User: The target is a protein-N(Pi)-phosphohistidine--sugar phosphotransferase from Bacillota.

Target sequence: MAKRVRIIVACGSGVATSTLASQDVISVAEEYGVDYTLNKCSMVQLPSMSQTADLVLTTNNYKGDLDTPHMSVMGFVTGIGKDKLRQTLGDKLVEIANS

Starting minibinder sequence: SSLKEKALEVLEKIMPRVGDPELAEKYYKKAEKIFEKAENDPSAFIEAIKLLAEFLKEVPEKYIDEEMFELIDEFLDLIDEMAYEVLLRLLENN

Predicted complex (target, then binder):
Amino acid sequence: MAKRVRIIVACGSGVATSTLASQDVISVAEEYGVDYTLNKCSMVQLPSMSQTADLVLTTNNYKGDLDTPHMSVMGFVTGIGKDKLRQTLGDKLVEIANS
Amino acid sequence: SSLKEKALEVLEKIMPRVGDPELAEKYYKKAEKIFEKAENDPSAFIEAIKLLAEFLKEVPEKYIDEEMFELIDEFLDLIDEMAYEVLLRLLENN
């Protein structure tokens, strides 16, 4: 009985990069059969909004400290290492959904 | 200097790293044209991000070091700031 994964996609000023990255995040969740919600936020909102999320995905090189699991998805924006990023994200989503 | 000038300066640091000055110049000129359109059309900032992604396909991943990664991060942050500013201006005019 896998749970719905609450995903936040966060970026600096919050428009172009999060929009592009969210397309790939959704694609990965659907490919791996993971039920999800997705919300976007800015880095300013992230400390508050991360408390309601199961996974935080950043489109930049976020170096902050969060209790919520987080990883960079800059590779979806740049195309660098995209195949490995899809696999890493998919495995993480399945892990969270079955936790 | 303006956000556009800062973004172009970062591109000047990114694009020569493939060691092909004709390729670097080609992509830089495309970026300049995109940024001119973007002053009145925030969808052009998506074109700028896609242009960077196309350029990076010309760069083997082994040459994407920590310095290059930080330059890419800086460029993307500048693009997001410009897109946000243009979007706010357009919303205020509605």

Reply: Every structure here is computed, and every verdict on binding comes from a prediction of the interface, not a measurement.

User: What does I64F+F69M+D73E+Y84E do to the binder?

Reply: It ranks about the same, so the start remains the working design. Binder Phe64 meets target Ile80 as the isoleucine does, and Met69 lies against Ile80 too, whereas Phe69 only grazes target Met74. Binder Glu73 keeps the hydrogen bond to the target's Asn61 backbone but loses the packing against Asn61 and Met74. Binder position 84 shifts from target Ser13 to Gly14. Gains and losses may cancel.

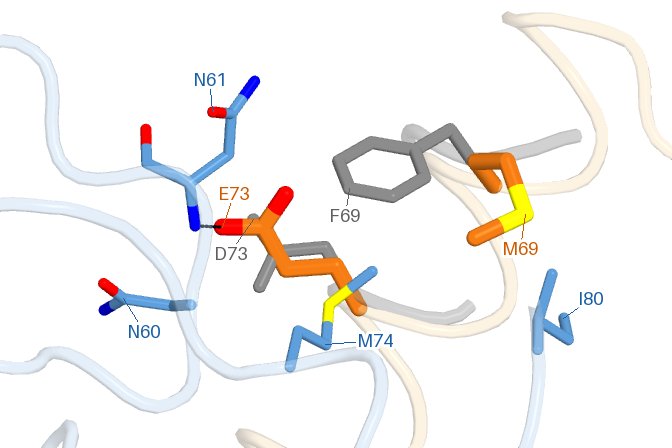
D73E and F69M beside target Asn60, Asn61, Met74 and Ile80, with old side chains in gray, new ones in orange and target residues in blue. Here and below, any dashes link polar atoms that lie close in one sampled model; the text counts only contacts that most of the models share.

User: How about E61M+I72T+D80I+E81Y?

Reply: This variant is a far poorer predicted binder, with no reliable placement on the target. In the working design, Asp80 on the fourth helix hydrogen-bonds to the backbone of target Ala16 and Thr17, which an isoleucine side chain cannot do. The other replaced residues touch the target lightly or not steadily, so losing Asp80 is the likeliest cause, though it is not isolated.

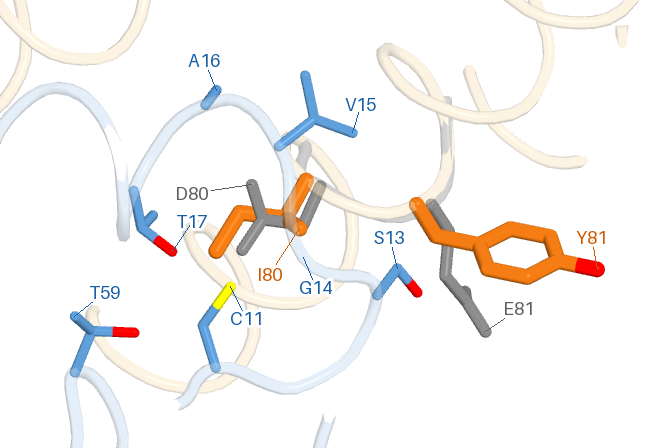
D80I and E81Y, overlaid on the earlier pose, near target Cys11, Ser13 through Thr17, and Thr59.

User: And I49R+L56S+D73N+L76I?

Reply: It ranks much worse, and its docking is too uncertain to show new contacts. Binder Ile49 normally rests on target Ala16, Thr17 and Leu20, Leu56 on Thr78 and Ile80, and Leu76 on Thr17, Met74 and Val77. A charged arginine and a small polar serine plausibly suit these largely nonpolar patches badly, although the altered shape at binder position 76 or the lost charge at 73 could contribute.

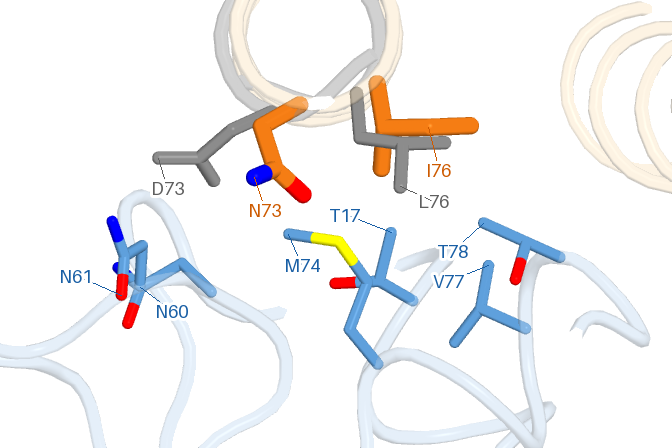
D73N and L76I, superposed on the earlier pose, with target Thr17, Asn60, Asn61, Met74, Val77 and Thr78.

User: What happens with K13M?

Reply: The ranking is essentially unchanged, and the replacement is not kept. Position 13 is in the binder's first helix, where neither lysine nor methionine steadily reaches the target. Elsewhere, binder Asp73 loses its hold on target Asn61, with no evident cost.

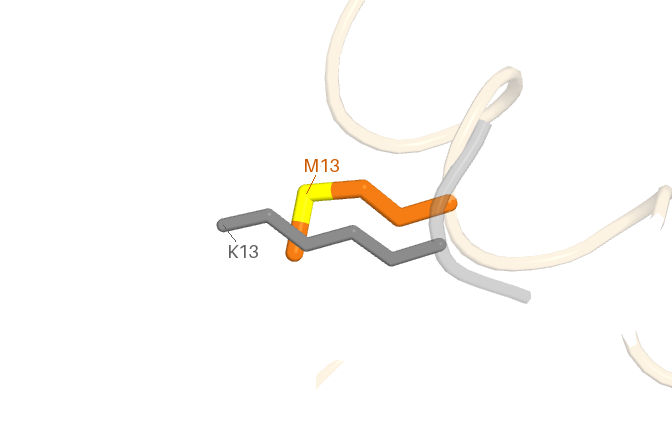
K13M, with no target residue near enough to draw.

User: What about I46L+L56S+F69L+Y84L?

Reply: That set is expected to hurt, and the complex has no dependable geometry. The original binder residues meet target Leu20 (Ile46), Thr78 and Ile80 (Leu56), Ser13 (Tyr84) and, faintly, Met74 (Phe69). The new leucines are at least hydrophobic, while serine at 56 gives up a nonpolar surface, making it a reasonable but unproven suspect.

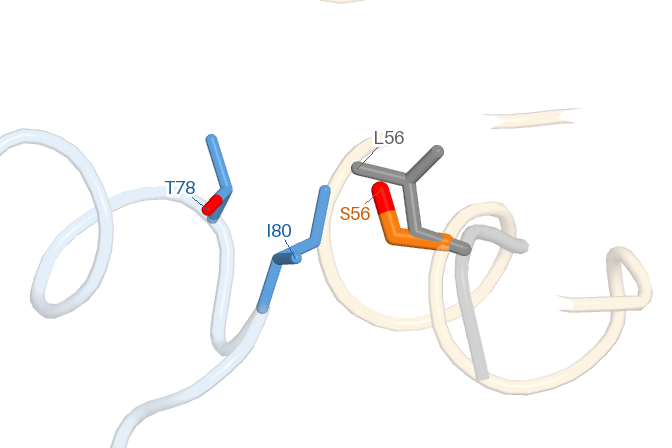
L56S next to target Thr78 and Ile80.

User: How does I49W+L56Q+D73H+E81T fare?

Reply: Predicted binding falls sharply, leaving no trustworthy arrangement to inspect. Tryptophan may be too bulky where binder Ile49 fits against target Ala16, Thr17 and Leu20. Glutamine brings a polar amide toward target Ile80, and histidine puts a ring where binder Asp73 meets the target's Asn60 and Asn61. Their effects cannot be separated.

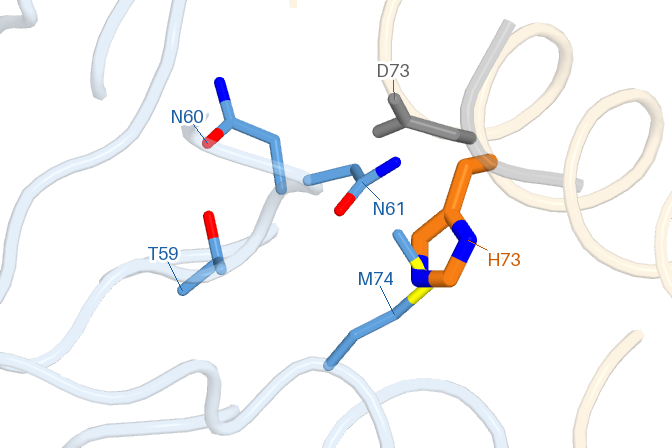
D73H, laid over the earlier pose, beside target Thr59, Asn60, Asn61 and Met74.

User: What does D73S do alone?

Reply: It is expected to help, and this variant becomes the working design. Like the aspartate, binder Ser73 sits against target Asn60, Asn61 and Met74 and hydrogen-bonds to the Asn61 backbone. The difference appears in its neighbors on the fourth helix: Glu70 gains a hydrogen bond to target Asn61, Asp77 gains one to Asn60, and Ile72 settles against Met74. A smaller, uncharged side chain probably lets this helix fit more snugly.

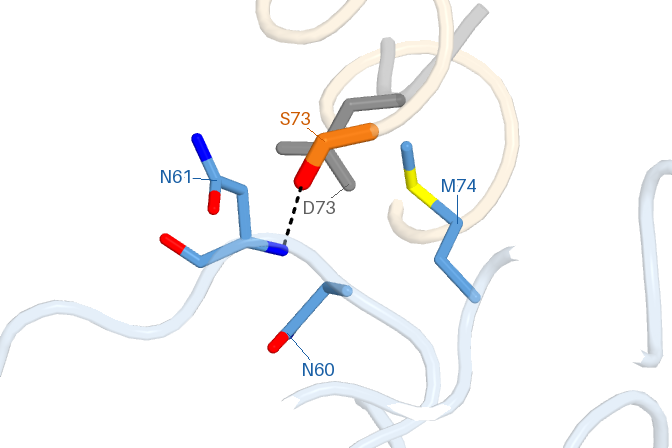
D73S with target Asn60, Asn61 and Met74.

User: And D41E?

Reply: It makes no real difference to the ranking, so Asp41 stays. This binder loop position has no stable contact with the target in either form, and the replacement preserves the charge.

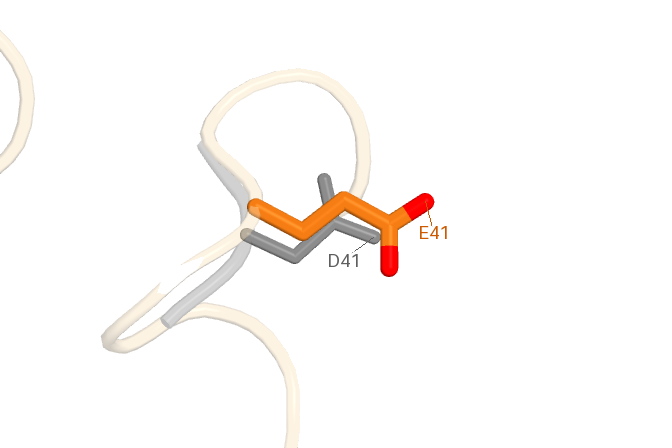
D41E, with no target residue within drawing range.

User: What about Y84E by itself?

Reply: The variant ranks level with the working design, which keeps its tyrosine. Binder Tyr84 lies against target Ser13 and Val15, while glutamate reaches only Ser13. The aromatic ring and its contact with Val15 therefore seem dispensable.

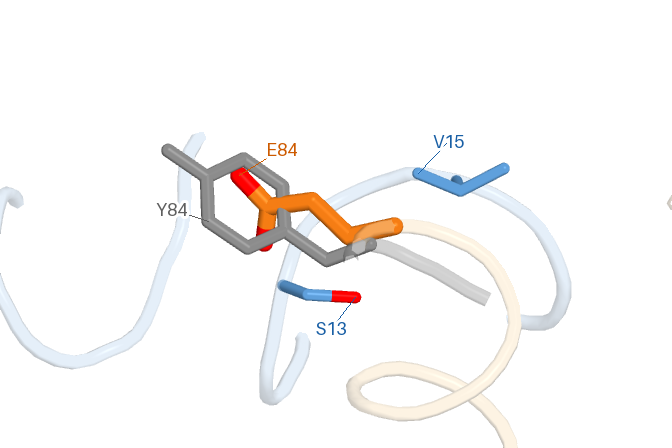
Y84E near target Ser13 and Val15.

User: How does F45A+F55Y+E70D+N94Q compare?

Reply: It is a better predicted binder, and all four replacements enter the working design. Binder Asp70 retains the glutamate's hydrogen bond to target Asn61 and adds a salt bridge to Lys63, so the shorter acid may position its charge more usefully. Binder Ala45 just brushes target Ala16, and positions 55 and 94 stay out of steady contact. The salt bridge is the most visible explanation, but E70D is not tested alone.

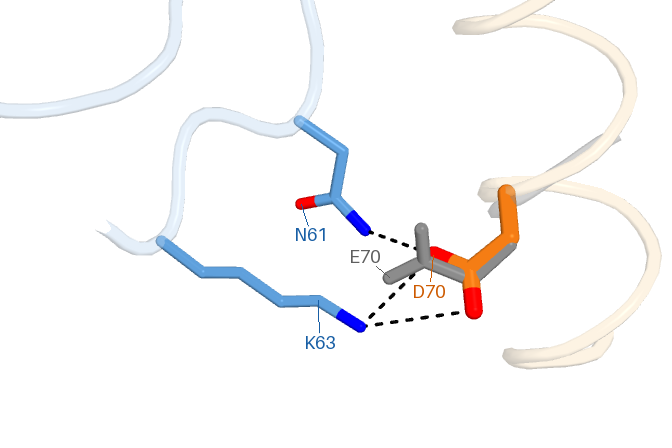
E70D beside target Asn61 and Lys63.

User: What comes of L56Y+E58H+I64F+F69M?

Reply: This ranks better and is carried forward whole. Binder Tyr56 and Phe64 both lean on target Ile80, as their predecessors do, though position 56 gives up Thr78. Binder Met69 covers target Met74 and Ile80 just as Phe69 does, and His58 makes no lasting contact. With no new partners, the contacts do not explain the gain. Aromatic rings and a flexible methionine may enclose Ile80 better, but I64F and F69M also appear in the first variant, which shows no net benefit.

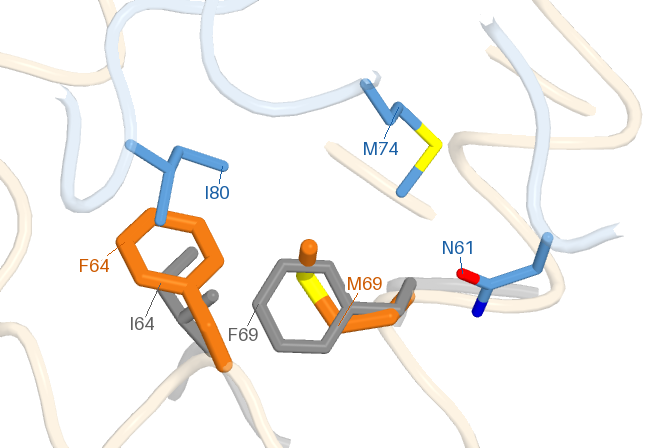
F69M and I64F with target Asn61, Met74 and Ile80.

User: What about A53I+F64Q+E66T+D80P?

Reply: It is expected to hurt badly, and the binder finds no convincing position. In the working design, Asp80 sits against target Cys11 and hydrogen-bonds to the backbone of Ser13, Gly14, Ala16 and Thr17. Such a run of backbone amides makes a natural cradle for a negative charge. Proline cannot supply those bonds and tends to disrupt helices. Binder Ile53 may also crowd target Thr78, and Gln64 removes the ring beside Ile80.

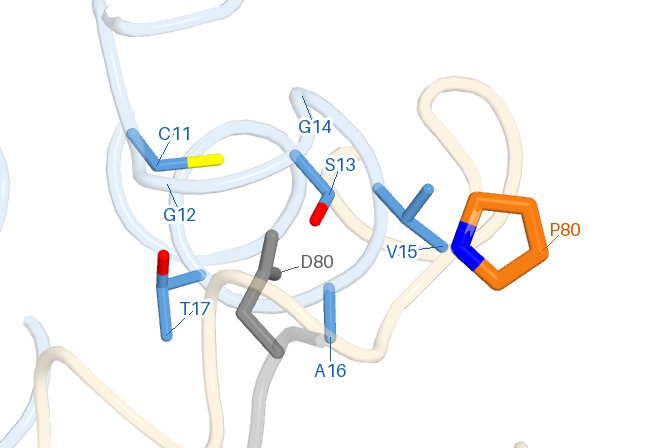
D80P, overlaid on the earlier pose, with target Cys11 through Thr17.

User: And Y56Q+F64L+E66F+E81R?

Reply: The variant ranks far below the working design. Binder Gln56 and Leu64 still touch target Ile80, Gln56 adds a hydrogen bond to the Thr78 backbone, and binder Ile49 gains contact with target Thr17. Binder positions 66 and 81 lose only faint contacts, with target Lys63 and Ser13 respectively. The contacts hardly account for such a drop, though removing both rings beside Ile80 or both negative charges might.

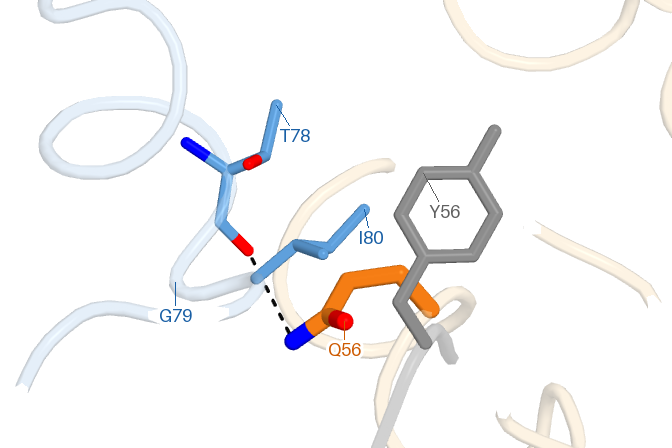
Y56Q near target Thr78, Gly79 and Ile80.

User: What does Y56H+M69S+E81L+Y84H give?

Reply: It gives a much poorer predicted binder. Binder Ser69 hydrogen-bonds to target Asn61 but abandons the methionine's contacts with Met74 and Ile80, while the more polar His56 stays on Ile80. Binder Leu81 and His84 meet target Ser13, the Val15 contact disappears, and binder Asp80 loses its bond to the target's Gly14 backbone. New polar bonds apparently cannot make up for thinner hydrophobic cover and a looser grip on that loop.

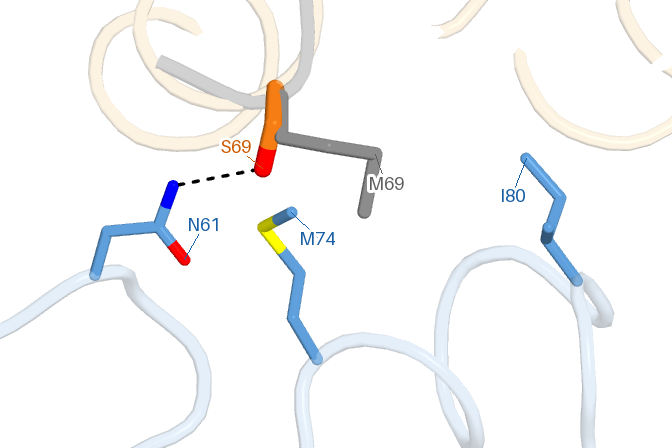
M69S with target Asn61, Met74 and Ile80.

User: How about E66D+S73G+E81D+Y84D?

Reply: This ranks far worse. Binder Asp66 does gain a hydrogen bond to target Asn61 and a salt bridge to Lys63, and binder Asp81 bonds to target Ser13, while Asp84 shifts to Gly14. But binder Gly73 loses the serine's bond to Asn61 and only skims Asn60 and Met74, and binder Asp77 no longer nestles against Asn60. Binder Asp80 now touches target Gly14 and Thr17 more closely, yet loses its backbone bonds to Ser13 and Gly14. Glycine and extra aspartates may unsettle the helix that presents these groups.

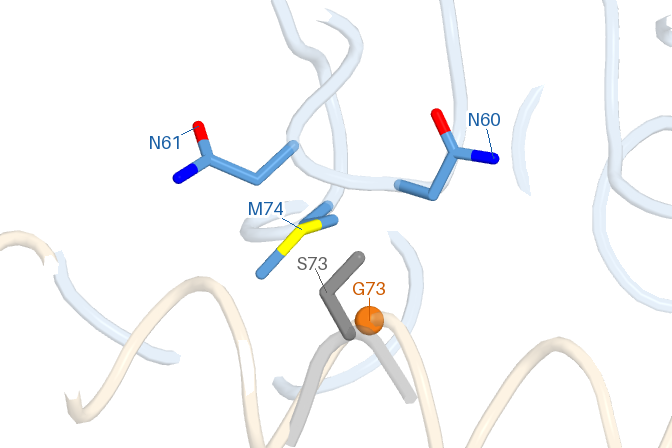
S73G beside target Asn60, Asn61 and Met74.

User: What happens with A53G+E66R+D80P+E81Q?

Reply: It is expected to hurt severely, with no credible docked structure. Proline again displaces binder Asp80 from the target's backbone cradle. Glycine also removes the methyl group that binder Ala53 sets against target Thr78, and binder Arg66 puts a positive charge near target Lys63. Every variant lacking Asp80 fares this badly, although each carries other replacements too.

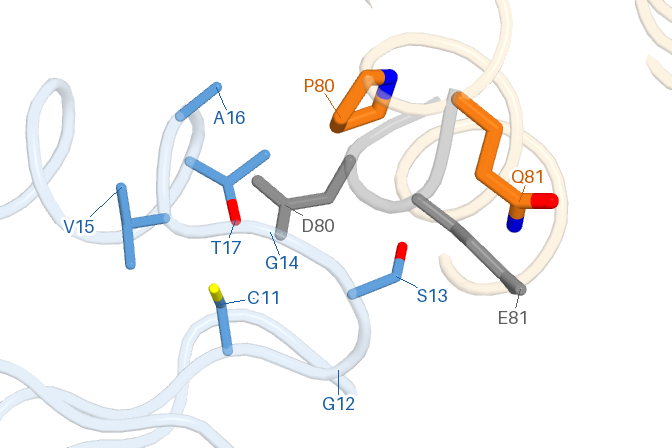
D80P and E81Q, superposed on the earlier pose, with target Cys11 through Thr17.

User: And F64Y?

Reply: It is a far poorer predicted binder, so Phe64 stays. Tyr64, in the binder's loop, still meets target Ile80, but binder Met69 loses Ile80 and binder Ser73 loses target Met74. The only addition is a hydroxyl, which may lack room or a polar partner here and so push the neighboring contacts out of place.

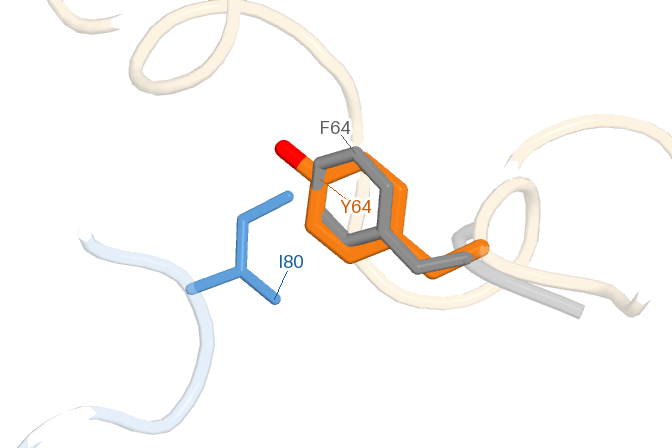
F64Y against target Ile80.

User: Which design comes out best overall?

Reply: The working design, carrying F45A+F55Y+L56Y+E58H+I64F+F69M+E70D+D73S+N94Q, ranks far better than the start and has a confidently predicted interface.

Final sequence: SSLKEKALEVLEKIMPRVGDPELAEKYYKKAEKIFEKAENDPSAAIEAIKLLAEYYKHVPEKYFDEEMMDLISEFLDLIDEMAYEVLLRLLENQ

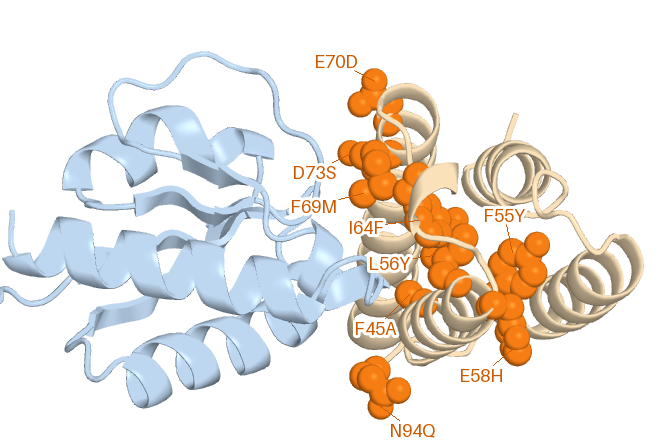
The whole final complex, with the target in pale blue, the binder in pale orange and side chains that differ from the start as orange spheres.

User: What does this target want from a binder?

Reply: The predictions favor an aspartate at binder position 80, facing the backbone amides from target Ser13 to Thr17. Along the same helix they favor a small polar serine at 73, flanked by Asp70 for target Asn61 and Lys63 and by Asp77 for target Asn60.

They also favor close hydrophobic cover: binder Tyr56, Phe64 and Met69 around target Ile80, with Met69, Ile72 and Leu76 over target Met74. Binder Ile49 and the small Ala53 complete the face against target Leu20 and Thr78. Binder positions 13, 41 and 84 tolerate the single replacements tried.

The clearest thing to avoid is tyrosine at binder position 64. With less certainty, since these come in combinations, the predictions disfavor losing Asp80, putting proline or glycine in the contacting helices, placing charge or bulk at 49, and using serine, glutamine or histidine at 56. Extra hydrogen bonds are not expected to pay off when they come at the cost of the hydrophobic cover or the bonds made by Asp80.